Stepwise editing of a minibinder against a Mycobacteroides abscessus WXG100 protein

Target, a WXG100 family type VII secretion target from Mycobacteroides abscessus (possibly one domain of it): MHLSVDAVIPNVDRLGTVARDLEESLRQLVSNVEGVVGVSWTGDSAKLYEESWQEFREAASRIVGDAKEIESRVRGNVTQFLQQEAINASRLGGQ

Starting design, a 65-residue minibinder: MKTIEKIEILIEKFEKDKKKVKELKKLFLSGVSDDSEFIKKLIIQQEESKEDRKILISILEDLKQ

Predicted complex (target, then binder):
Amino acid sequence: MHLSVDAVIPNVDRLGTVARDLEESLRQLVSNVEGVVGVSWTGDSAKLYEESWQEFREAASRIVGDAKEIESRVRGNVTQFLQQEAINASRLGGQ
Amino acid sequence: MKTIEKIEILIEKFEKDKKKVKELKKLFLSGVSDDSEFIKKLIIQQEESKEDRKILISILEDLKQ
């Protein structure tokens, strides 16, 4: 893997910010929808609505979970990459 | 495509997803549109999230040691 450190660090920070903003927006949507479901959504059409909602919620949960994993791995890989680049630079003499 | 370029694409898609989720919240709370319109937009967002997930998985594969 070859990374540009100057671009990766700002992008990792931005990825983390956007992922957390997305998570919060999803959490607010879930809270509002589930505060109504079961009270307002009754009958046969409510069952179909509930199923579509649950599918959306599961997909959103996977996105948030994967994004958190990527953030963690990118930060770890950036650390390893910077350590290897420092080693390589000292061995190559830095001309 | 380099991993850093995939991350940049993902950031842009997450910004778009965030805006759409906020629009979905507004639509739900407004009570103006019927339930059918809300469900249609949920399905569209779920399909777009599949594209986001493809990029996420590709980045995770790049990051394996």

The site is a long helical surface. Its hydrophobic core includes target L15, V18, L22, L29, V33, F56, I63 and I70, bordered by polar and charged residues such as N11, D21, N32, E55, R62 and D66. The binder lays two helices along it. The first follows the target from A7 to V36, using binder I11, F14, V21 and F28, among others. The second reaches target residues from Y49 to V74, using side chains that include binder L42, Q46, R53 and L56.

All structures and binding changes described here are computed predictions, not laboratory measurements. Each step edits the best design so far and is compared with it.

Step 1. Introduced into this binder, I11->R and D52->Y are a large setback for predicted binding. Binder I11 lies against target N11, R14 and L15, while binder D52, in the second helix, only grazes target I63. The variant cannot be placed reliably on the target, so its contacts are unknown. A charge beside target L15 or a bulky ring beside target I63 could be responsible. The starting design is kept.

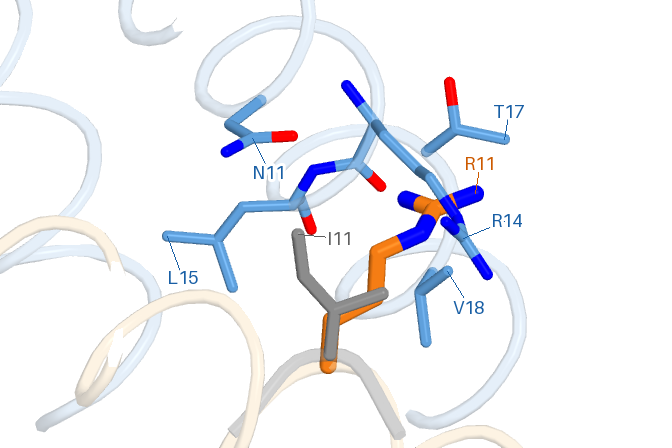
I11->R, overlaid on the earlier pose near target N11, R14, L15 and V18, with the old side chain gray, the new one orange and target residues blue. These views use one predicted model apiece and draw its polar contacts as dashes; the text goes by what most predictions agree on, which may be fewer bonds.

Step 2. In the variant with I11->R and I39->H, the binder's predicted hold on the target is much weaker. Binder I39, in the second helix, rests on target Y49 and S52 before the edit, and no dependable pose emerges afterward. Arginine at position 11 is common to both losses, which suggests that it suits this site poorly, although it is not tested alone. Neither edit is retained.

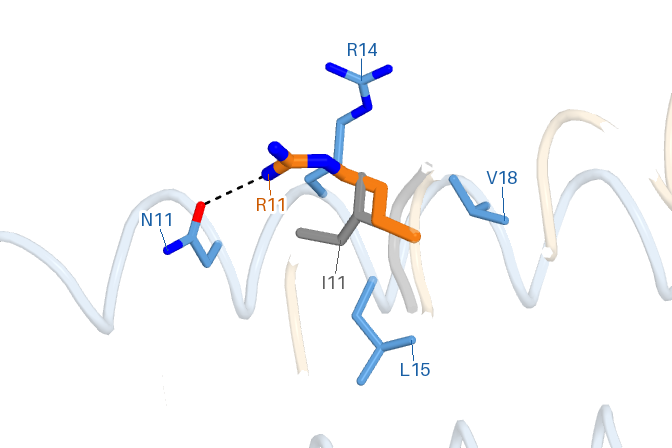
I11->R with target N11, R14, L15 and V18.

Step 3. Within the binder, E15->N and L29->I decrease predicted affinity for the target. Both lie in the first helix, where E15 meets target V18 and L29 meets target N32. The variant's placement is uncertain, so contacts cannot explain the result. Asparagine and isoleucine both favor helices less than the residues they replace, which may contribute. The starting design stays.

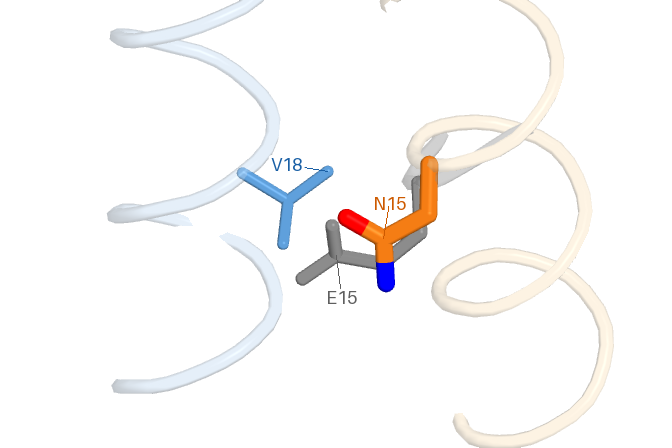
E15->N beside target V18.

Step 4. The Q46->R variant is predicted to bind the target better. Binder Q46, in the second helix, touches target E55 but cannot offset its charge. Arginine forms a salt bridge with E55 and also reaches target F56, while binder S49 gains contact with target A59. The benefit probably comes from a side chain that offers both a positive tip and a long stem for packing. The edit is carried forward.

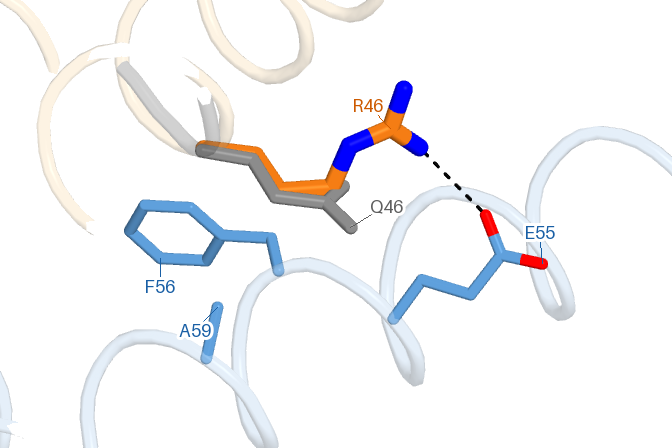
Q46->R with target E55, F56 and A59.

Step 5. Taken on its own, F28->H appears to disfavor predicted binding. Binder F28, late in the first helix, covers target N32, V33 and V36. Histidine gains a hydrogen bond to N32 and keeps V33 but loses V36, while binder F38 picks up target Y49. The new interactions seem not to repay the loss of a larger, more hydrophobic ring beside the valines. F28 is retained.

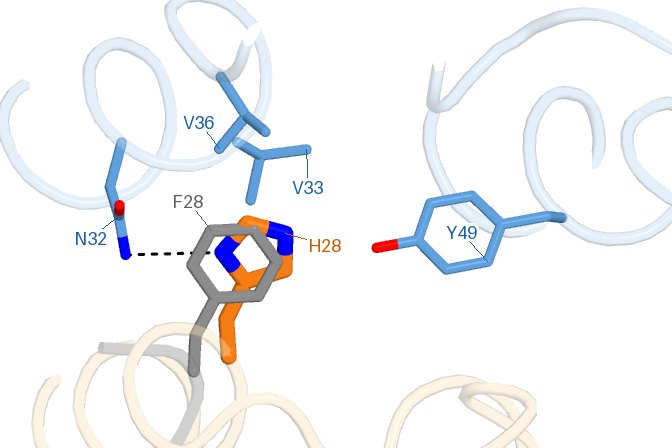
F28->H with target N32, V33, V36 and Y49.

Step 6. Introduced together, D52->I and R53->H are an improvement for predicted binding. Binder I52 settles against target I63, which the aspartate hardly reached. Binder R53 formed a salt bridge with target D66 but sat near the like charge of target R62; histidine hydrogen-bonds to D66 and still touches R62. Binder V21 also gains target L22. Added hydrophobic contact and reduced repulsion are both plausible causes, and this step cannot separate them. Both edits join R46 in the best design so far.

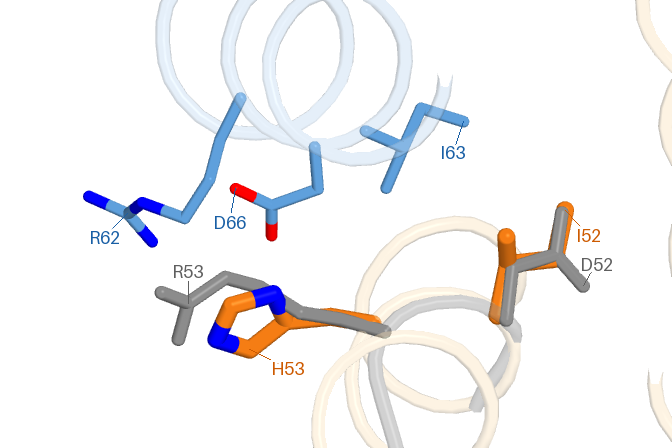
R53->H and D52->I with target R62, I63 and D66.

Step 7. With R46->G and I52->N, the binder's modelled hold on the target is far weaker. No reliable pose results. Glycine removes the side chain that engaged target E55 and F56 and tends to destabilize helices, while asparagine puts a polar group where isoleucine met target I63. Either could account for the loss, and both are discarded.

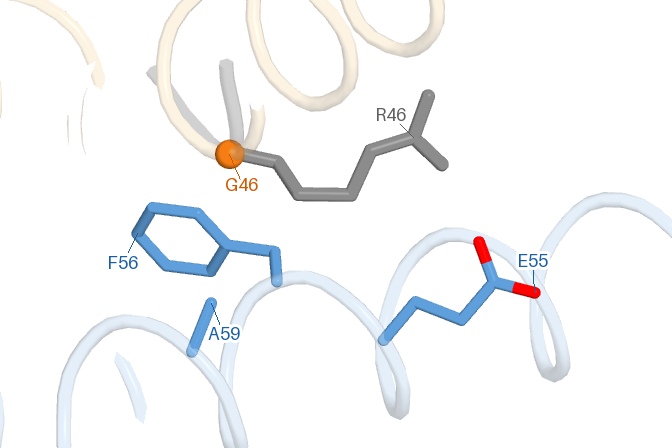
R46->G with target E55, F56 and A59.

Step 8. The L29->E and L42->F edits sharply decrease the binder's predicted affinity. Binder L29 contacts target N32, and binder L42, in the second helix, fits against target W53 and F56. The variant has no trustworthy placement. Phenylalanine may crowd those aromatic rings, or glutamate may be poorly tolerated at position 29. The best design so far is unchanged.

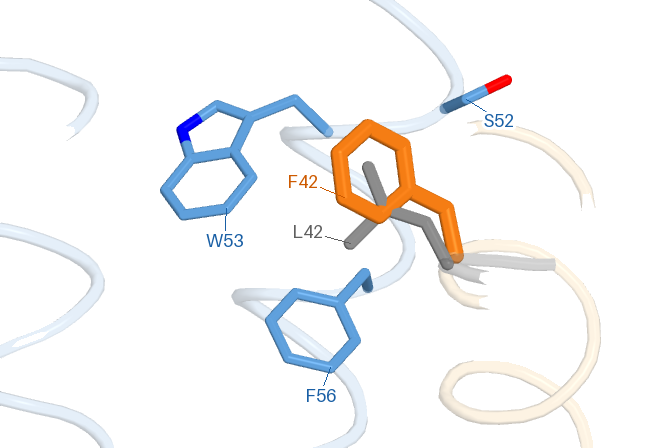
L42->F, overlaid on the earlier pose, with target S52, W53 and F56.

Step 9. The L10->W variant is predicted to bind much worse. In the first helix, tryptophan keeps the leucine's contact with target L15 and adds V18, and some contacts appear elsewhere. However, binder F14 loses target A19 and A67, and binder D17 loses target L22. The large ring probably props the neighboring helical turns away from the hydrophobic core, showing how a residue can gain contacts at its neighbors' expense. L10 is retained.

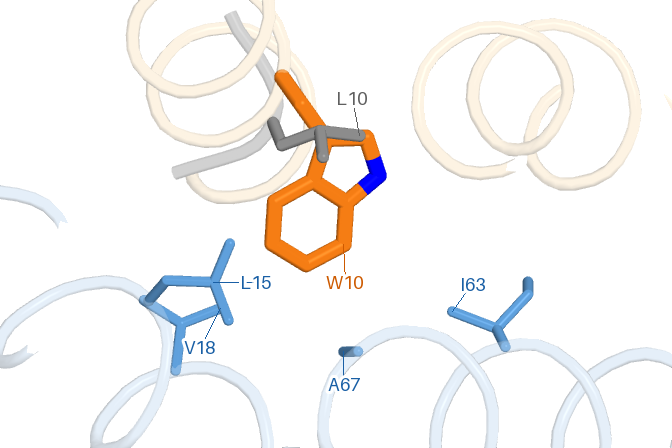
L10->W with target L15, V18, I63 and A67.

Step 10. Taken together, E8->H and S49->V appear to strongly disfavor predicted binding. Binder H8 preserves the hydrogen bond to target N11 and adds packing there, and binder V49 touches target A59 and I63 just as serine did. Elsewhere, binder L24 loses target F56 and binder I39 loses target S52. Branched valine might disturb the seating of the second helix, but these modest differences do not explain so large a drop. Both edits are rejected.

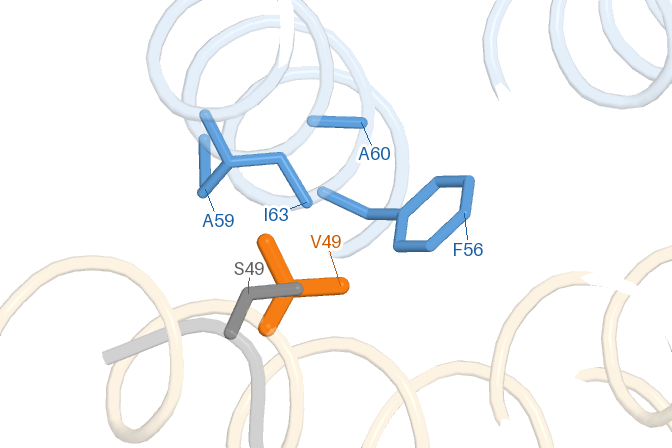
S49->V with target F56, A59, A60 and I63.

Step 11. Introduced into the second helix, Q45->F and R46->L are a major setback for computed binding. Both original binder residues contact target F56, and R46 also pairs with target E55. The variant's pose is unresolved, but leucine cannot form that salt bridge, and phenylalanine may lack room. More hydrophobic side chains do not guarantee a gain, even beside an aromatic residue. Neither is kept.

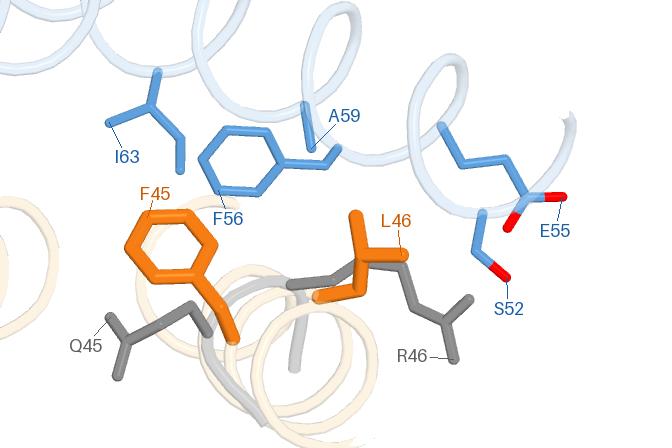
R46->L and Q45->F with target S52, E55, F56, A59 and I63.

Step 12. In the variant with F14->W and L56->N, the predicted hold on the target is much weaker. Binder F14 nests among target V18, A19, L22, I63 and A67; tryptophan gains L15 but gives up A19 and L22. Binder N56 hydrogen-bonds to target D66 but loses the leucine's contacts with target I63 and A67. Binder I7, L10 and D17 also lose contacts. The resemblance to step 9 suggests that excess bulk displaces the first helix, although the asparagine may contribute. Both edits are dropped.

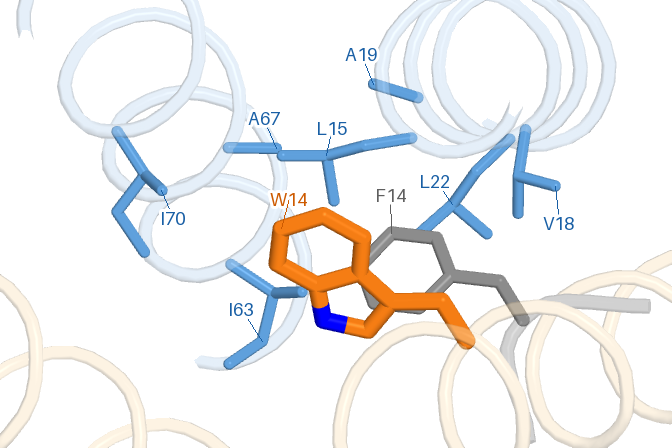
F14->W among target L15, V18, A19, L22, I63 and A67.

Step 13. Within the binder, K22->N and L63->V leave predicted affinity about the same. Binder N22 hydrogen-bonds to target S25, which lysine only brushed. Near the binder's C terminus, V63 loses target I70 and V74, keeps R73 and makes a backbone hydrogen bond to N77. The gains and losses may cancel, or both positions may matter little. The edits are not carried forward.

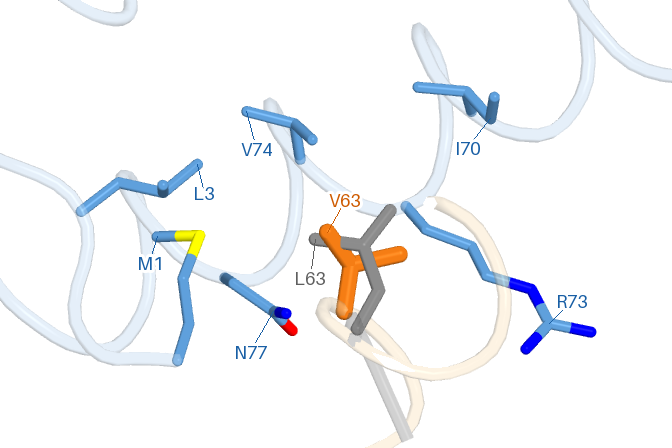
L63->V with target I70, R73, V74 and N77.

Step 14. The variant with K25->L and F28->R is expected to bind worse. Binder L25 touches target Q28, L29 and N32 but forfeits the lysine's hydrogen bond to Q28. Binder R28 hydrogen-bonds to target N32 and keeps V33 while losing V36, as histidine did in step 5. This again suggests a preference for a hydrophobic ring at position 28, though the effect of L25 cannot be separated. Neither edit is adopted.

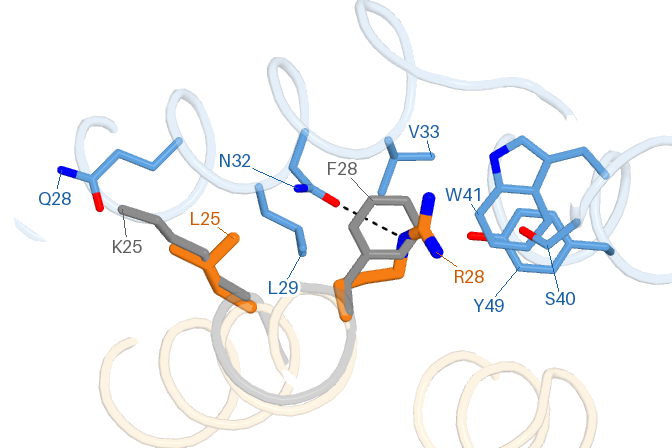
F28->R and K25->L with target Q28, L29, N32, V33, W41 and Y49.

Step 15. Taken as a pair, I11->L and R46->K appear to disfavor modelled binding. Binder L11 still meets target N11, R14 and L15, and binder K46 retains both target F56 and the salt bridge to E55. The losses lie nearby in the first helix, where binder I7, F14 and D17 part from target L15, A19 and L22, respectively. Side-chain shape may therefore matter even when chemistry is conserved, although either edit could be the cause. I11 and R46 remain.

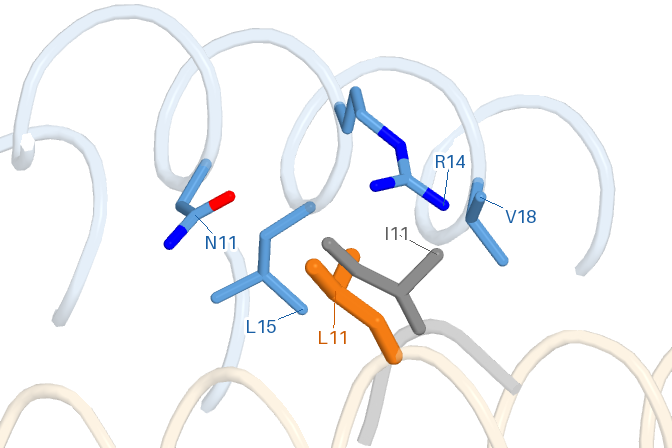
I11->L with target N11, R14, L15 and V18.

Step 16. Introduced into this binder, K18->L and L56->Q are an improvement for predicted binding. Binder L18 stays against target D21 and L22 without the lysine's salt bridge to D21. Binder Q56 keeps target I63 but loses D66, A67 and I70. These local losses do not explain the gain, but the whole pose shifts. Binder F28 reaches target V37 and Y49, and binder loop residue V32 meets target V36, while binder I7, E15 and L24 shed contacts. The new seating may be what helps, and neither edit can be credited alone. Both are kept.

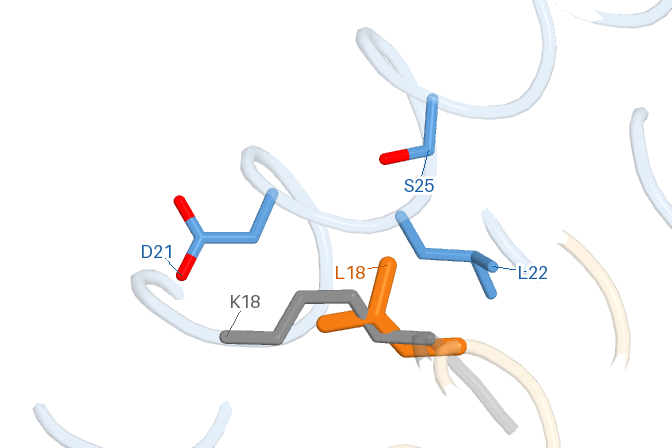
K18->L with target D21, L22 and S25.

The best design overall is the product of step 16: MKTIEKIEILIEKFEKDLKKVKELKKLFLSGVSDDSEFIKKLIIQREESKEIHKIQISILEDLKQ

It carries K18->L, Q46->R, D52->I, R53->H and L56->Q, and its predicted binding is far better than that of the starting design, with a confidently modelled interface. In its shifted pose, target W41 is surrounded by binder F28, V32, F38, I39 and L42 and hydrogen-bonds to binder D34. Binder H53 now lies against target F56, A60 and I63, and binder I52 is no longer among the contacting residues.

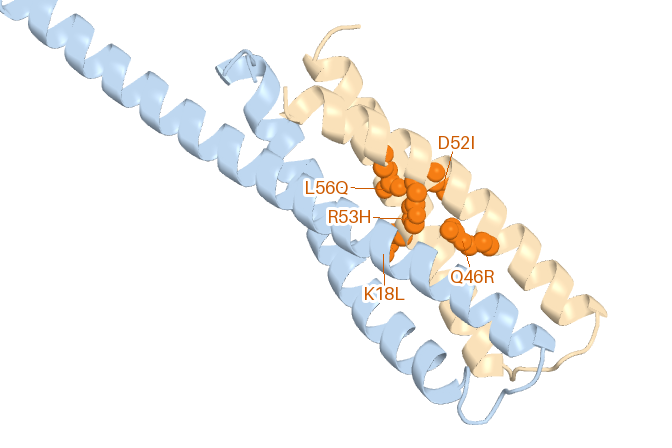
The final complex, with the target pale blue, the binder pale orange and side chains that differ from the start as orange spheres.

For this target, the predictions favor a closely fitted hydrophobic face along the binder's first helix. L10 and I11 cover target L15, F14 fills the pocket between target L22 and A67, and V21 and L24 cover target L29. Binder position 28 favors phenylalanine over the polar residues tried, and it joins the nonpolar cluster around target W41.

On the second helix, the predictions favor arginine at binder position 46, opposite target E55, which is the only gain traced to a single edit. The best design also pairs binder E61 with target R62 and binder K64 with target D66. Binder I52 with H53, and L18 with Q56, are supported only as pairs.

The predictions disfavor tryptophan at binder position 10. With less certainty, because these edits came paired, they also disfavor larger rings at 14 and 42, arginine at 11, and replacement of R46. A new hydrogen bond or a larger side chain is generally not favored when it costs existing packing around binder F14 or F28.